The binder covered a surface on a Pseudomonas transcriptional regulator made up of one face of a helix, the exposed edge of a neighbouring strand and some nearby loop residues. Leucines and aromatic side chains lay there alongside charged ones, and the binder, a 94-residue minibinder, met them with a five-stranded sheet.

Target sequence: MSTPLIVNSRQAFQANVIAGASANWMLHPGIQFRVQEEAQAQGIALRLEPQAVSRSQLYRALELRFERPQDFACCYLFLDPERALVIWQALPPNPDSAVLESLETAALSLAGLECLAPAPSSAIVRPCT

Starting binder: MDFFEALKELAKEFKAKLEYNGNGKLLTISYRKDKKIAMLQVFFDSKDEIVDAHLNYFDPDDTFHSIRFDGLKDKSDDELAEAIDEIKEVLEEL

A model of the two together, with the target as the first chain:
Amino acid sequence: MSTPLIVNSRQAFQANVIAGASANWMLHPGIQFRVQEEAQAQGIALRLEPQAVSRSQLYRALELRFERPQDFACCYLFLDPERALVIWQALPPNPDSAVLESLETAALSLAGLECLAPAPSSAIVRPCT
Amino acid sequence: MDFFEALKELAKEFKAKLEYNGNGKLLTISYRKDKKIAMLQVFFDSKDEIVDAHLNYFDPDDTFHSIRFDGLKDKSDDELAEAIDEIKEVLEEL
């Protein structure tokens, strides 16, 4: 697997995912979205490096996944070999921006990182348009 | 050994939640004791054969563990039984 492109915006990340390319979207130091293969399927992963993850986030993630399976049914949680928390979701075929935004929102919610969600795209919601 | 049936029997023994993903061949088994949760997520291939699994839990010292079970299709019956025993020990000590 080649080194993925590092991007700094939701739009650039989604454009690469839609094009079938690999990309890492850096939301915050130690916190990123990236394209990642698990169990022979391509998906997107929210990854929190060990220094960016707390015990309470891990506990909350398990609790929410357990208590709200309808909201998080496609979210799979694990620590990778570097002990980073990964919240992974398989990509549906031919994803569009709305689907990707939904997956990103679910992962951020499960990790308690709603505050890192970008404002809605100005192309989708703009008060002056 | 039928690993999926063994997992279902283990879930029944502990009255754990069993969830199937609608699009995937993916199974989630979750057990809560008091405020602690152990969660096993099992991945199947297109032929309904188990590929990998992840077990997430907090041990009694409140350290988070994520145990990965790789290459389950290629494991011997003895290796699969060991995986079941390891999962069971986690659930028993939760």

All structures and binding effects described here were predicted, not measured. Each design added one binder mutation to the current lead, initially the starting sequence, and a mutation was carried forward only where stated.

## Design 1: I37V

I37V was predicted to make no real difference to binding. On the binder's third strand, I37 had packed against L62, E63 and F66 of the target helix. Valine, one carbon shorter, lost E63 but still reached both hydrophobic residues, which seemed to be enough.

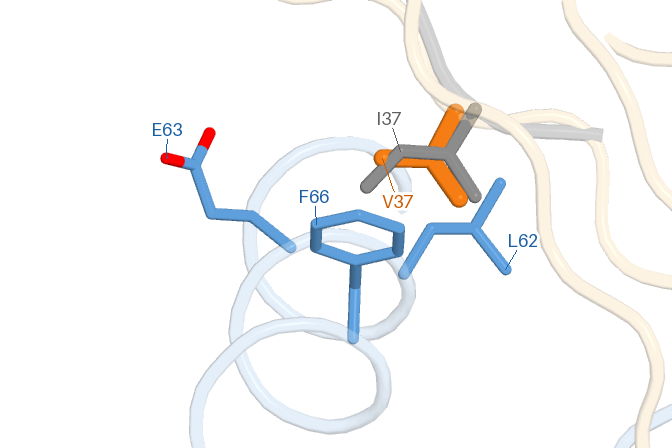
I37V beside target L62, E63 and F66, with the old side chain in gray, the new one in orange and target residues in blue. In every panel, a dashed line is a polar contact in that particular model; only those that persist from model to model count as bonds in the text.

## Design 2: R32Y

For R32Y, predicted affinity was about level with the current lead. This second-strand arginine had formed salt bridges with the target's E63 and E67 and rested on F66. Tyrosine gave up the charge pairing but hydrogen-bonded to E63 and packed against E63 and F66, perhaps an even trade.

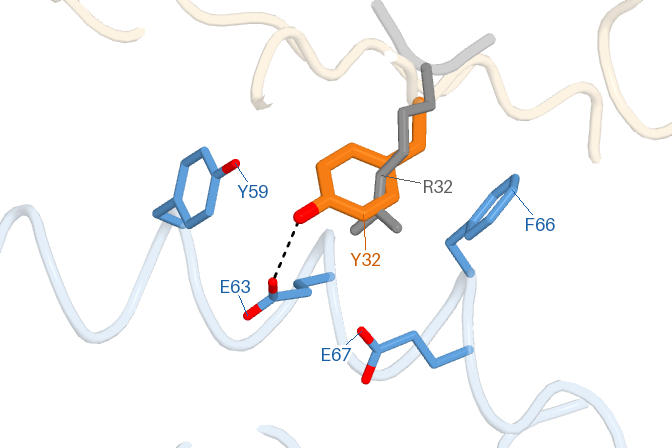
R32Y with target Y59, E63, F66 and E67.

## Design 3: E19K

After E19K, modelled affinity was about the same. The charge reversal on the first strand removed a salt bridge to target R65, and the lysine only grazed P69 and Q70. Binder Q41 picked up a hydrogen bond to R65, which may have compensated.

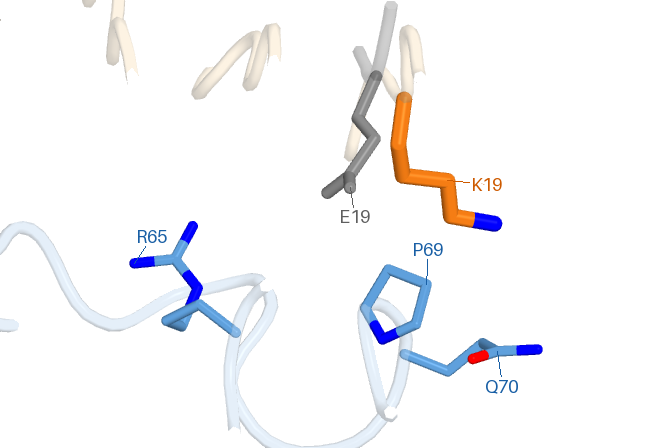
E19K near target R65, P69 and Q70.

## Design 4: F64I

With F64I, predicted binding fell sharply. F64, on the fifth strand, had sat against the target's L58, L62 and L79, with a backbone hydrogen bond to R83. Isoleucine kept all of these, but binder F58 lost its packing on R55, L58 and L62. The shorter, beta-branched side chain may have fitted the leucine cluster poorly and unsettled its neighbour.

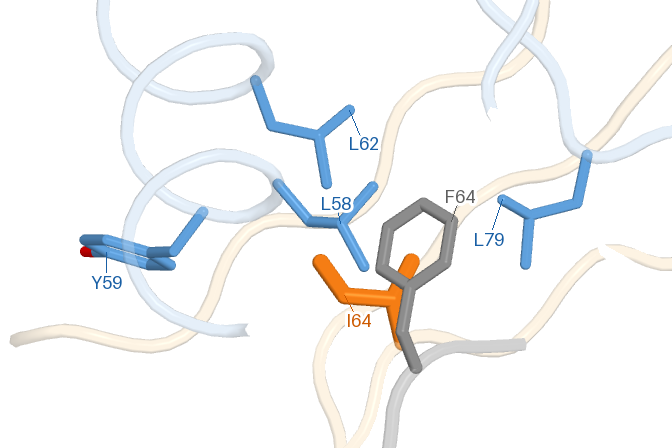
F64I among target L58, Y59, L62 and L79.

## Design 5: Q41K

The Q41K mutation severely compromised computed affinity. From the third strand, Q41 had hydrogen-bonded to the target backbone at C75 and L77 while packing on Y76. Lysine kept only the packing and brought a positive charge close to target R65. An amide can both donate and accept hydrogen bonds, which suits exposed backbone, whereas lysine can only donate.

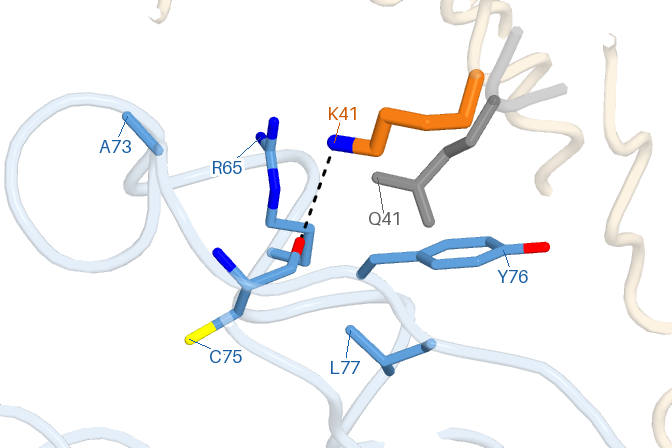
Q41K with target R65, A73, C75, Y76 and L77.

## Design 6: K36Y

K36Y was expected to leave binding much as it was. This third-strand lysine had only brushed target Y59, and tyrosine found no lasting contact, so there was apparently little at stake.

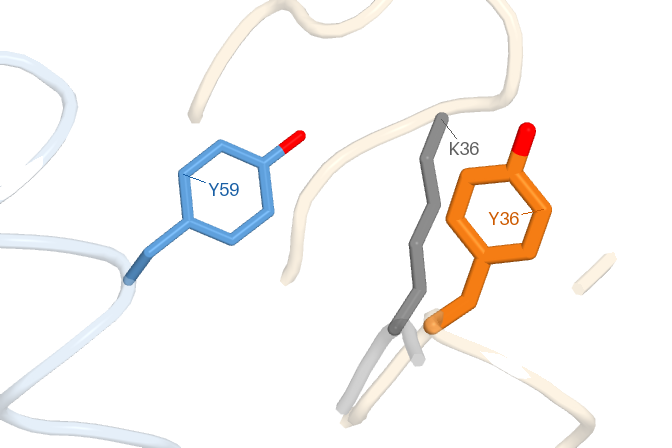
K36Y and target Y59.

## Design 7: M39Y

For M39Y, predicted affinity was far below the current lead. M39, on the third strand, had lain against target L62, R65 and F66. Tyrosine exchanged F66 for L77 and hydrogen-bonded to R65 and the C75 backbone, while binder Q41 lost its own bond to C75. Despite its new bonds, the rigid ring may have crowded the glutamine.

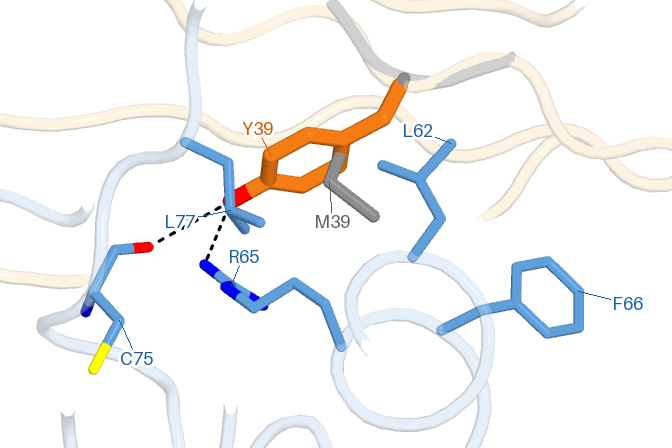
M39Y with target L62, R65, F66, C75 and L77.

## Design 8: K17L

After K17L, modelled affinity was essentially unchanged. The first-strand lysine had packed on target F66 and hydrogen-bonded to its backbone. Leucine could offer only the packing, suggesting that the hydrogen bond was dispensable.

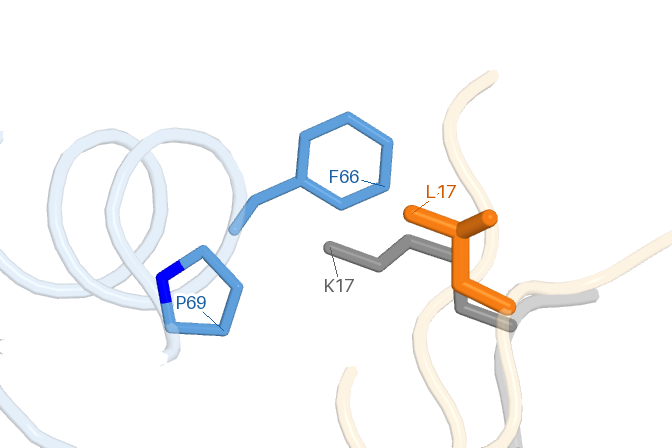
K17L near target F66 and P69.

## Design 9: Q41R

With Q41R, predicted binding went down. Like lysine, arginine stayed on target Y76 but made neither backbone hydrogen bond, and binder F58 also came away from L58 and L62. A long, positive side chain again seemed a poor match for the strand edge.

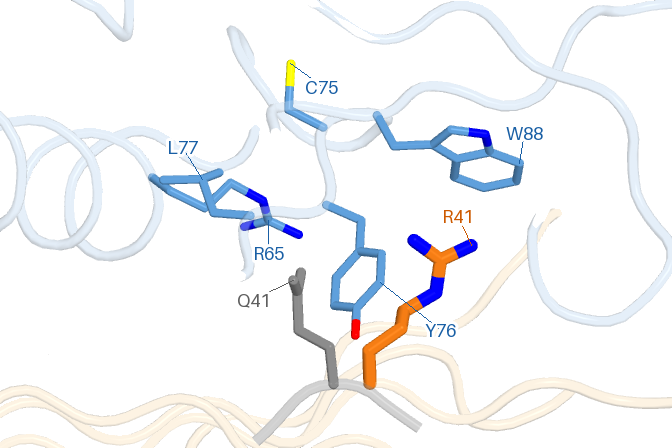
Q41R with target R65, C75, Y76, L77 and W88.

## Design 10: M39S

The M39S mutation reduced computed affinity. Serine hardly reached target L62 and R65 and missed F66 altogether, and the salt bridge from binder E19 to R65 disappeared. Taken with the tyrosine result, this suggested a space that needed filling with something hydrophobic and flexible.

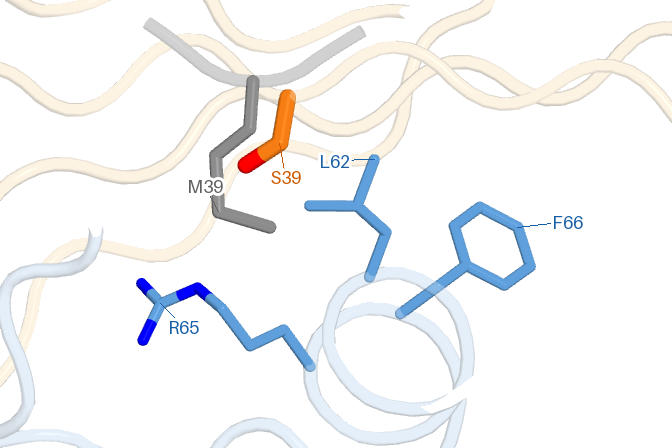
M39S facing target L62, R65 and F66.

## Design 11: K17Q

K17Q was predicted to improve binding, and this design became the current lead. Glutamine kept lysine's packing and backbone hydrogen bond at target F66, without the charge. Elsewhere, binder D52 gained a hydrogen bond to Y76 but sat near the like-charged E38, and the salt bridges from binder R32 to E63 and binder R68 to E38 were lost. These mixed changes did not clearly explain the gain.

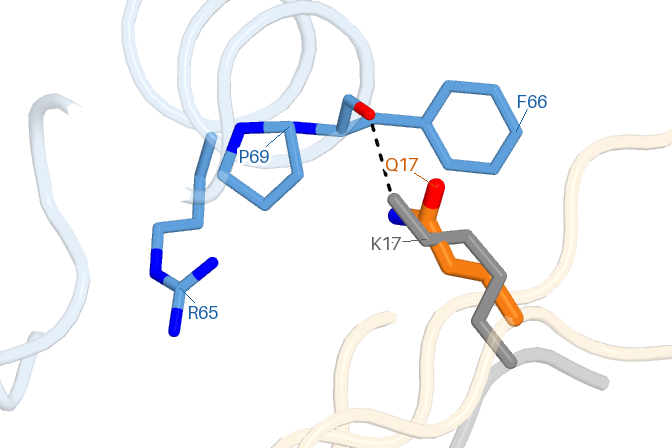
K17Q beside target R65, F66 and P69.

## Design 12: T63N

For T63N, predicted affinity roughly matched the current lead, now carrying K17Q. Neither threonine nor asparagine at this fifth-strand position made steady contact with the target, consistent with a neutral swap.

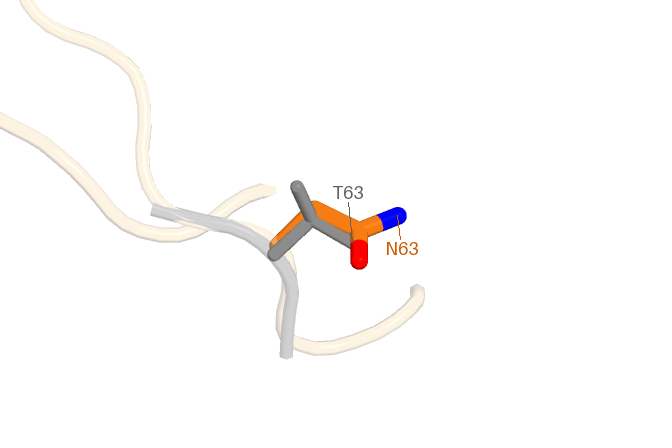
T63N, with no target residue close enough to draw.

## Design 13: Q41Y

After Q41Y, modelled affinity was much lower. Tyrosine packed on target Y76 and L77 and kept the L77 backbone hydrogen bond, but lost the one to C75. Binder Q17 also lost its bond to F66. All three replacements for Q41 were larger and missed C75, so glutamine's size and paired bonds likely both mattered.

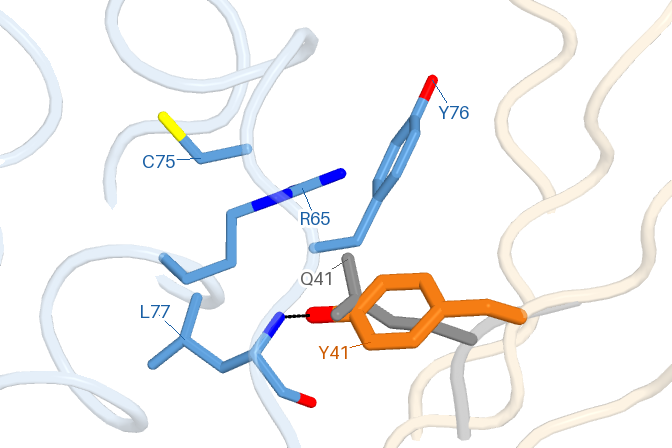
Q41Y with target R65, C75, Y76 and L77.

## Design 14: D62V

With D62V, predicted binding dropped steeply. The fifth-strand aspartate had packed against target R55 and formed a salt bridge with it. Valine made only glancing contact, and binder F58 lost R55 too. The charge pair may have anchored this end of the helix.

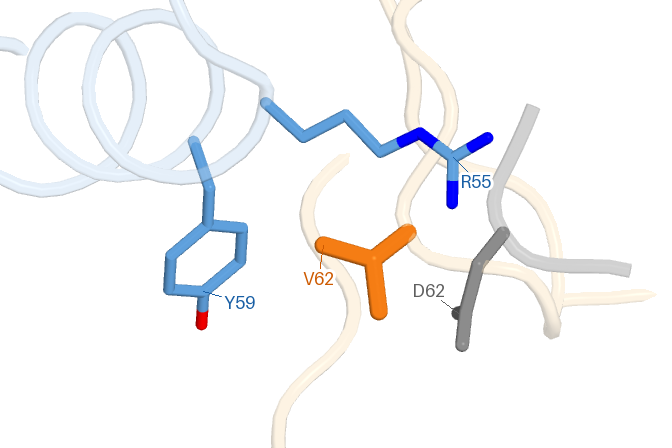
D62V near target R55 and Y59.

## Design 15: D52R

The D52R mutation left computed affinity about where it was. On the fourth strand, arginine turned an unfavourable approach to target E38 into a salt bridge, but gave up the hydrogen bond to Y76. The two effects may have cancelled.

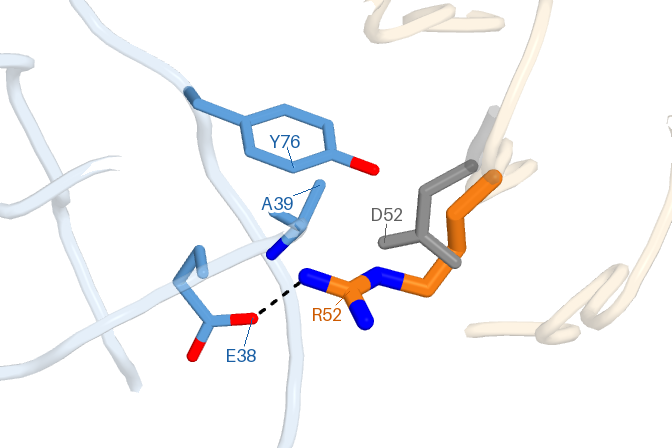
D52R with target E38, A39 and Y76.

## Design 16: F64G

F64G was predicted to impair binding severely. The backbone hydrogen bond to target R83 survived, but with no side chain, all packing on L58, L62 and L79 vanished. That likely left a hydrophobic gap, and glycine also tends to destabilize strands.

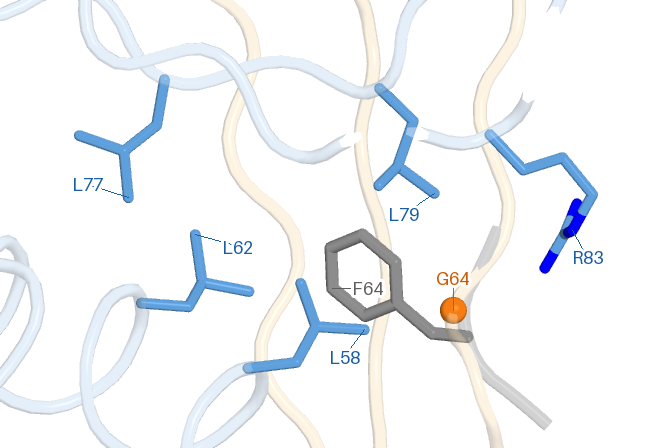
F64G with target L58, L62, L77, L79 and R83.

## Design 17: F64M

For F64M, predicted affinity was close to the current lead. Methionine retained the target's three leucines and the R83 backbone bond. Isoleucine had done so too, but here binder F58 lost only R55. An aromatic ring therefore seemed optional, provided the side chain had enough reach and an accommodating shape.

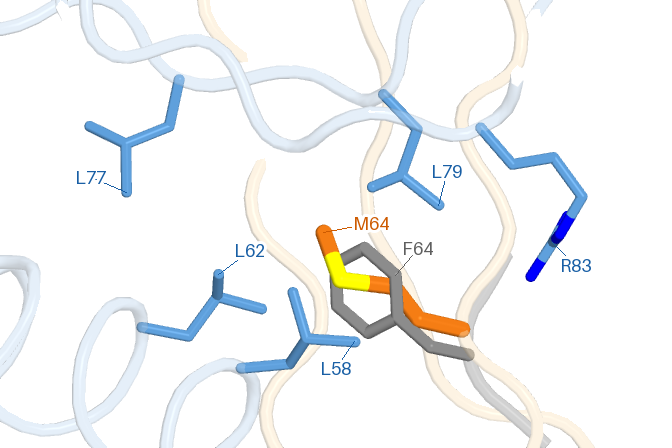
F64M with target L58, L62, L77, L79 and R83.

## Design 18: F43I

After F43I, modelled affinity was higher, making this design the current lead. The third-strand phenylalanine had packed on target A39, A41, Y76 and W88. Isoleucine kept all but A41, and binder V51 gained contact with Q40. The smaller, strand-favouring residue may have let the sheet settle closer to that target loop.

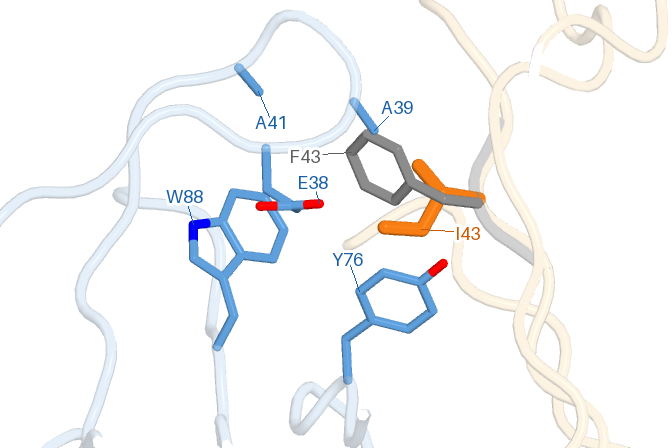
F43I among target E38, A39, A41, Y76 and W88.

## Design 19: S30G

With S30G, predicted binding more or less stayed put. The second-strand serine had packed against target F66, which glycine scarcely reached. That small contact seemed expendable, perhaps because other binder residues also covered the ring.

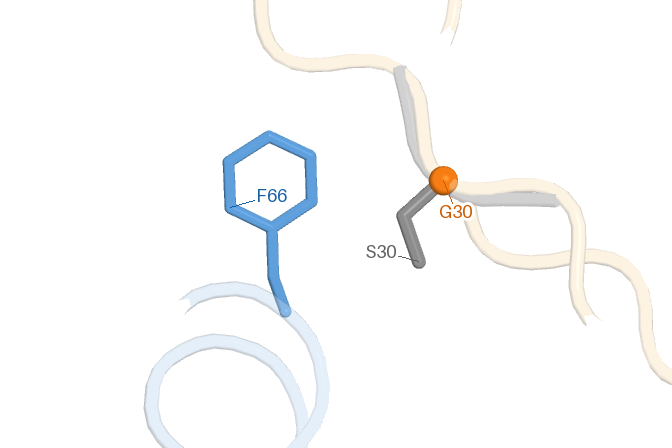
S30G and target F66.

## The resulting design

The best design overall was K17Q+F43I, predicted to bind better than the starting sequence and with a confidently modelled interface.

Final binder: MDFFEALKELAKEFKAQLEYNGNGKLLTISYRKDKKIAMLQVIFDSKDEIVDAHLNYFDPDDTFHSIRFDGLKDKSDDELAEAIDEIKEVLEEL

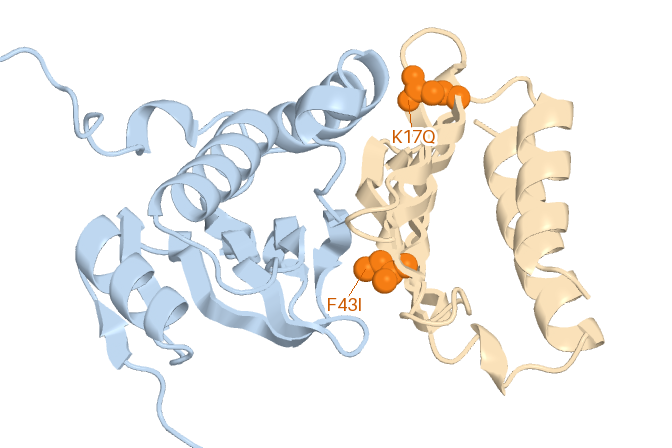
The whole final complex, with the target in pale blue, the binder in pale orange and the side chains that differ from the start as orange spheres.

## What this target wants

The predictions favoured keeping four binder positions that appeared to carry the interface. Position 41 needed glutamine to bond to the target backbone at C75 and L77. Position 39 suited flexible, hydrophobic methionine against L62 and R65. Position 64 needed a long hydrophobic side chain, phenylalanine or methionine, on L58, L62 and L79. Position 62 preferred its acidic residue opposite R55.

Around that core, the predictions favoured glutamine at binder position 17, beside F66, and isoleucine at 43, against A39, Y76 and W88. Positions 19, 30, 32, 36, 37, 52 and 63 tolerated the substitutions tried, and adding or removing their salt bridges made little difference.

The changes to avoid, going by the models, were positive or bulky residues at 41, a ring or a tiny polar residue at 39, isoleucine or glycine at 64, and a hydrophobic replacement for the aspartate at 62. New contacts were no guarantee of better predicted binding when they came at the cost of the bond between binder Q41 and the target's C75 backbone.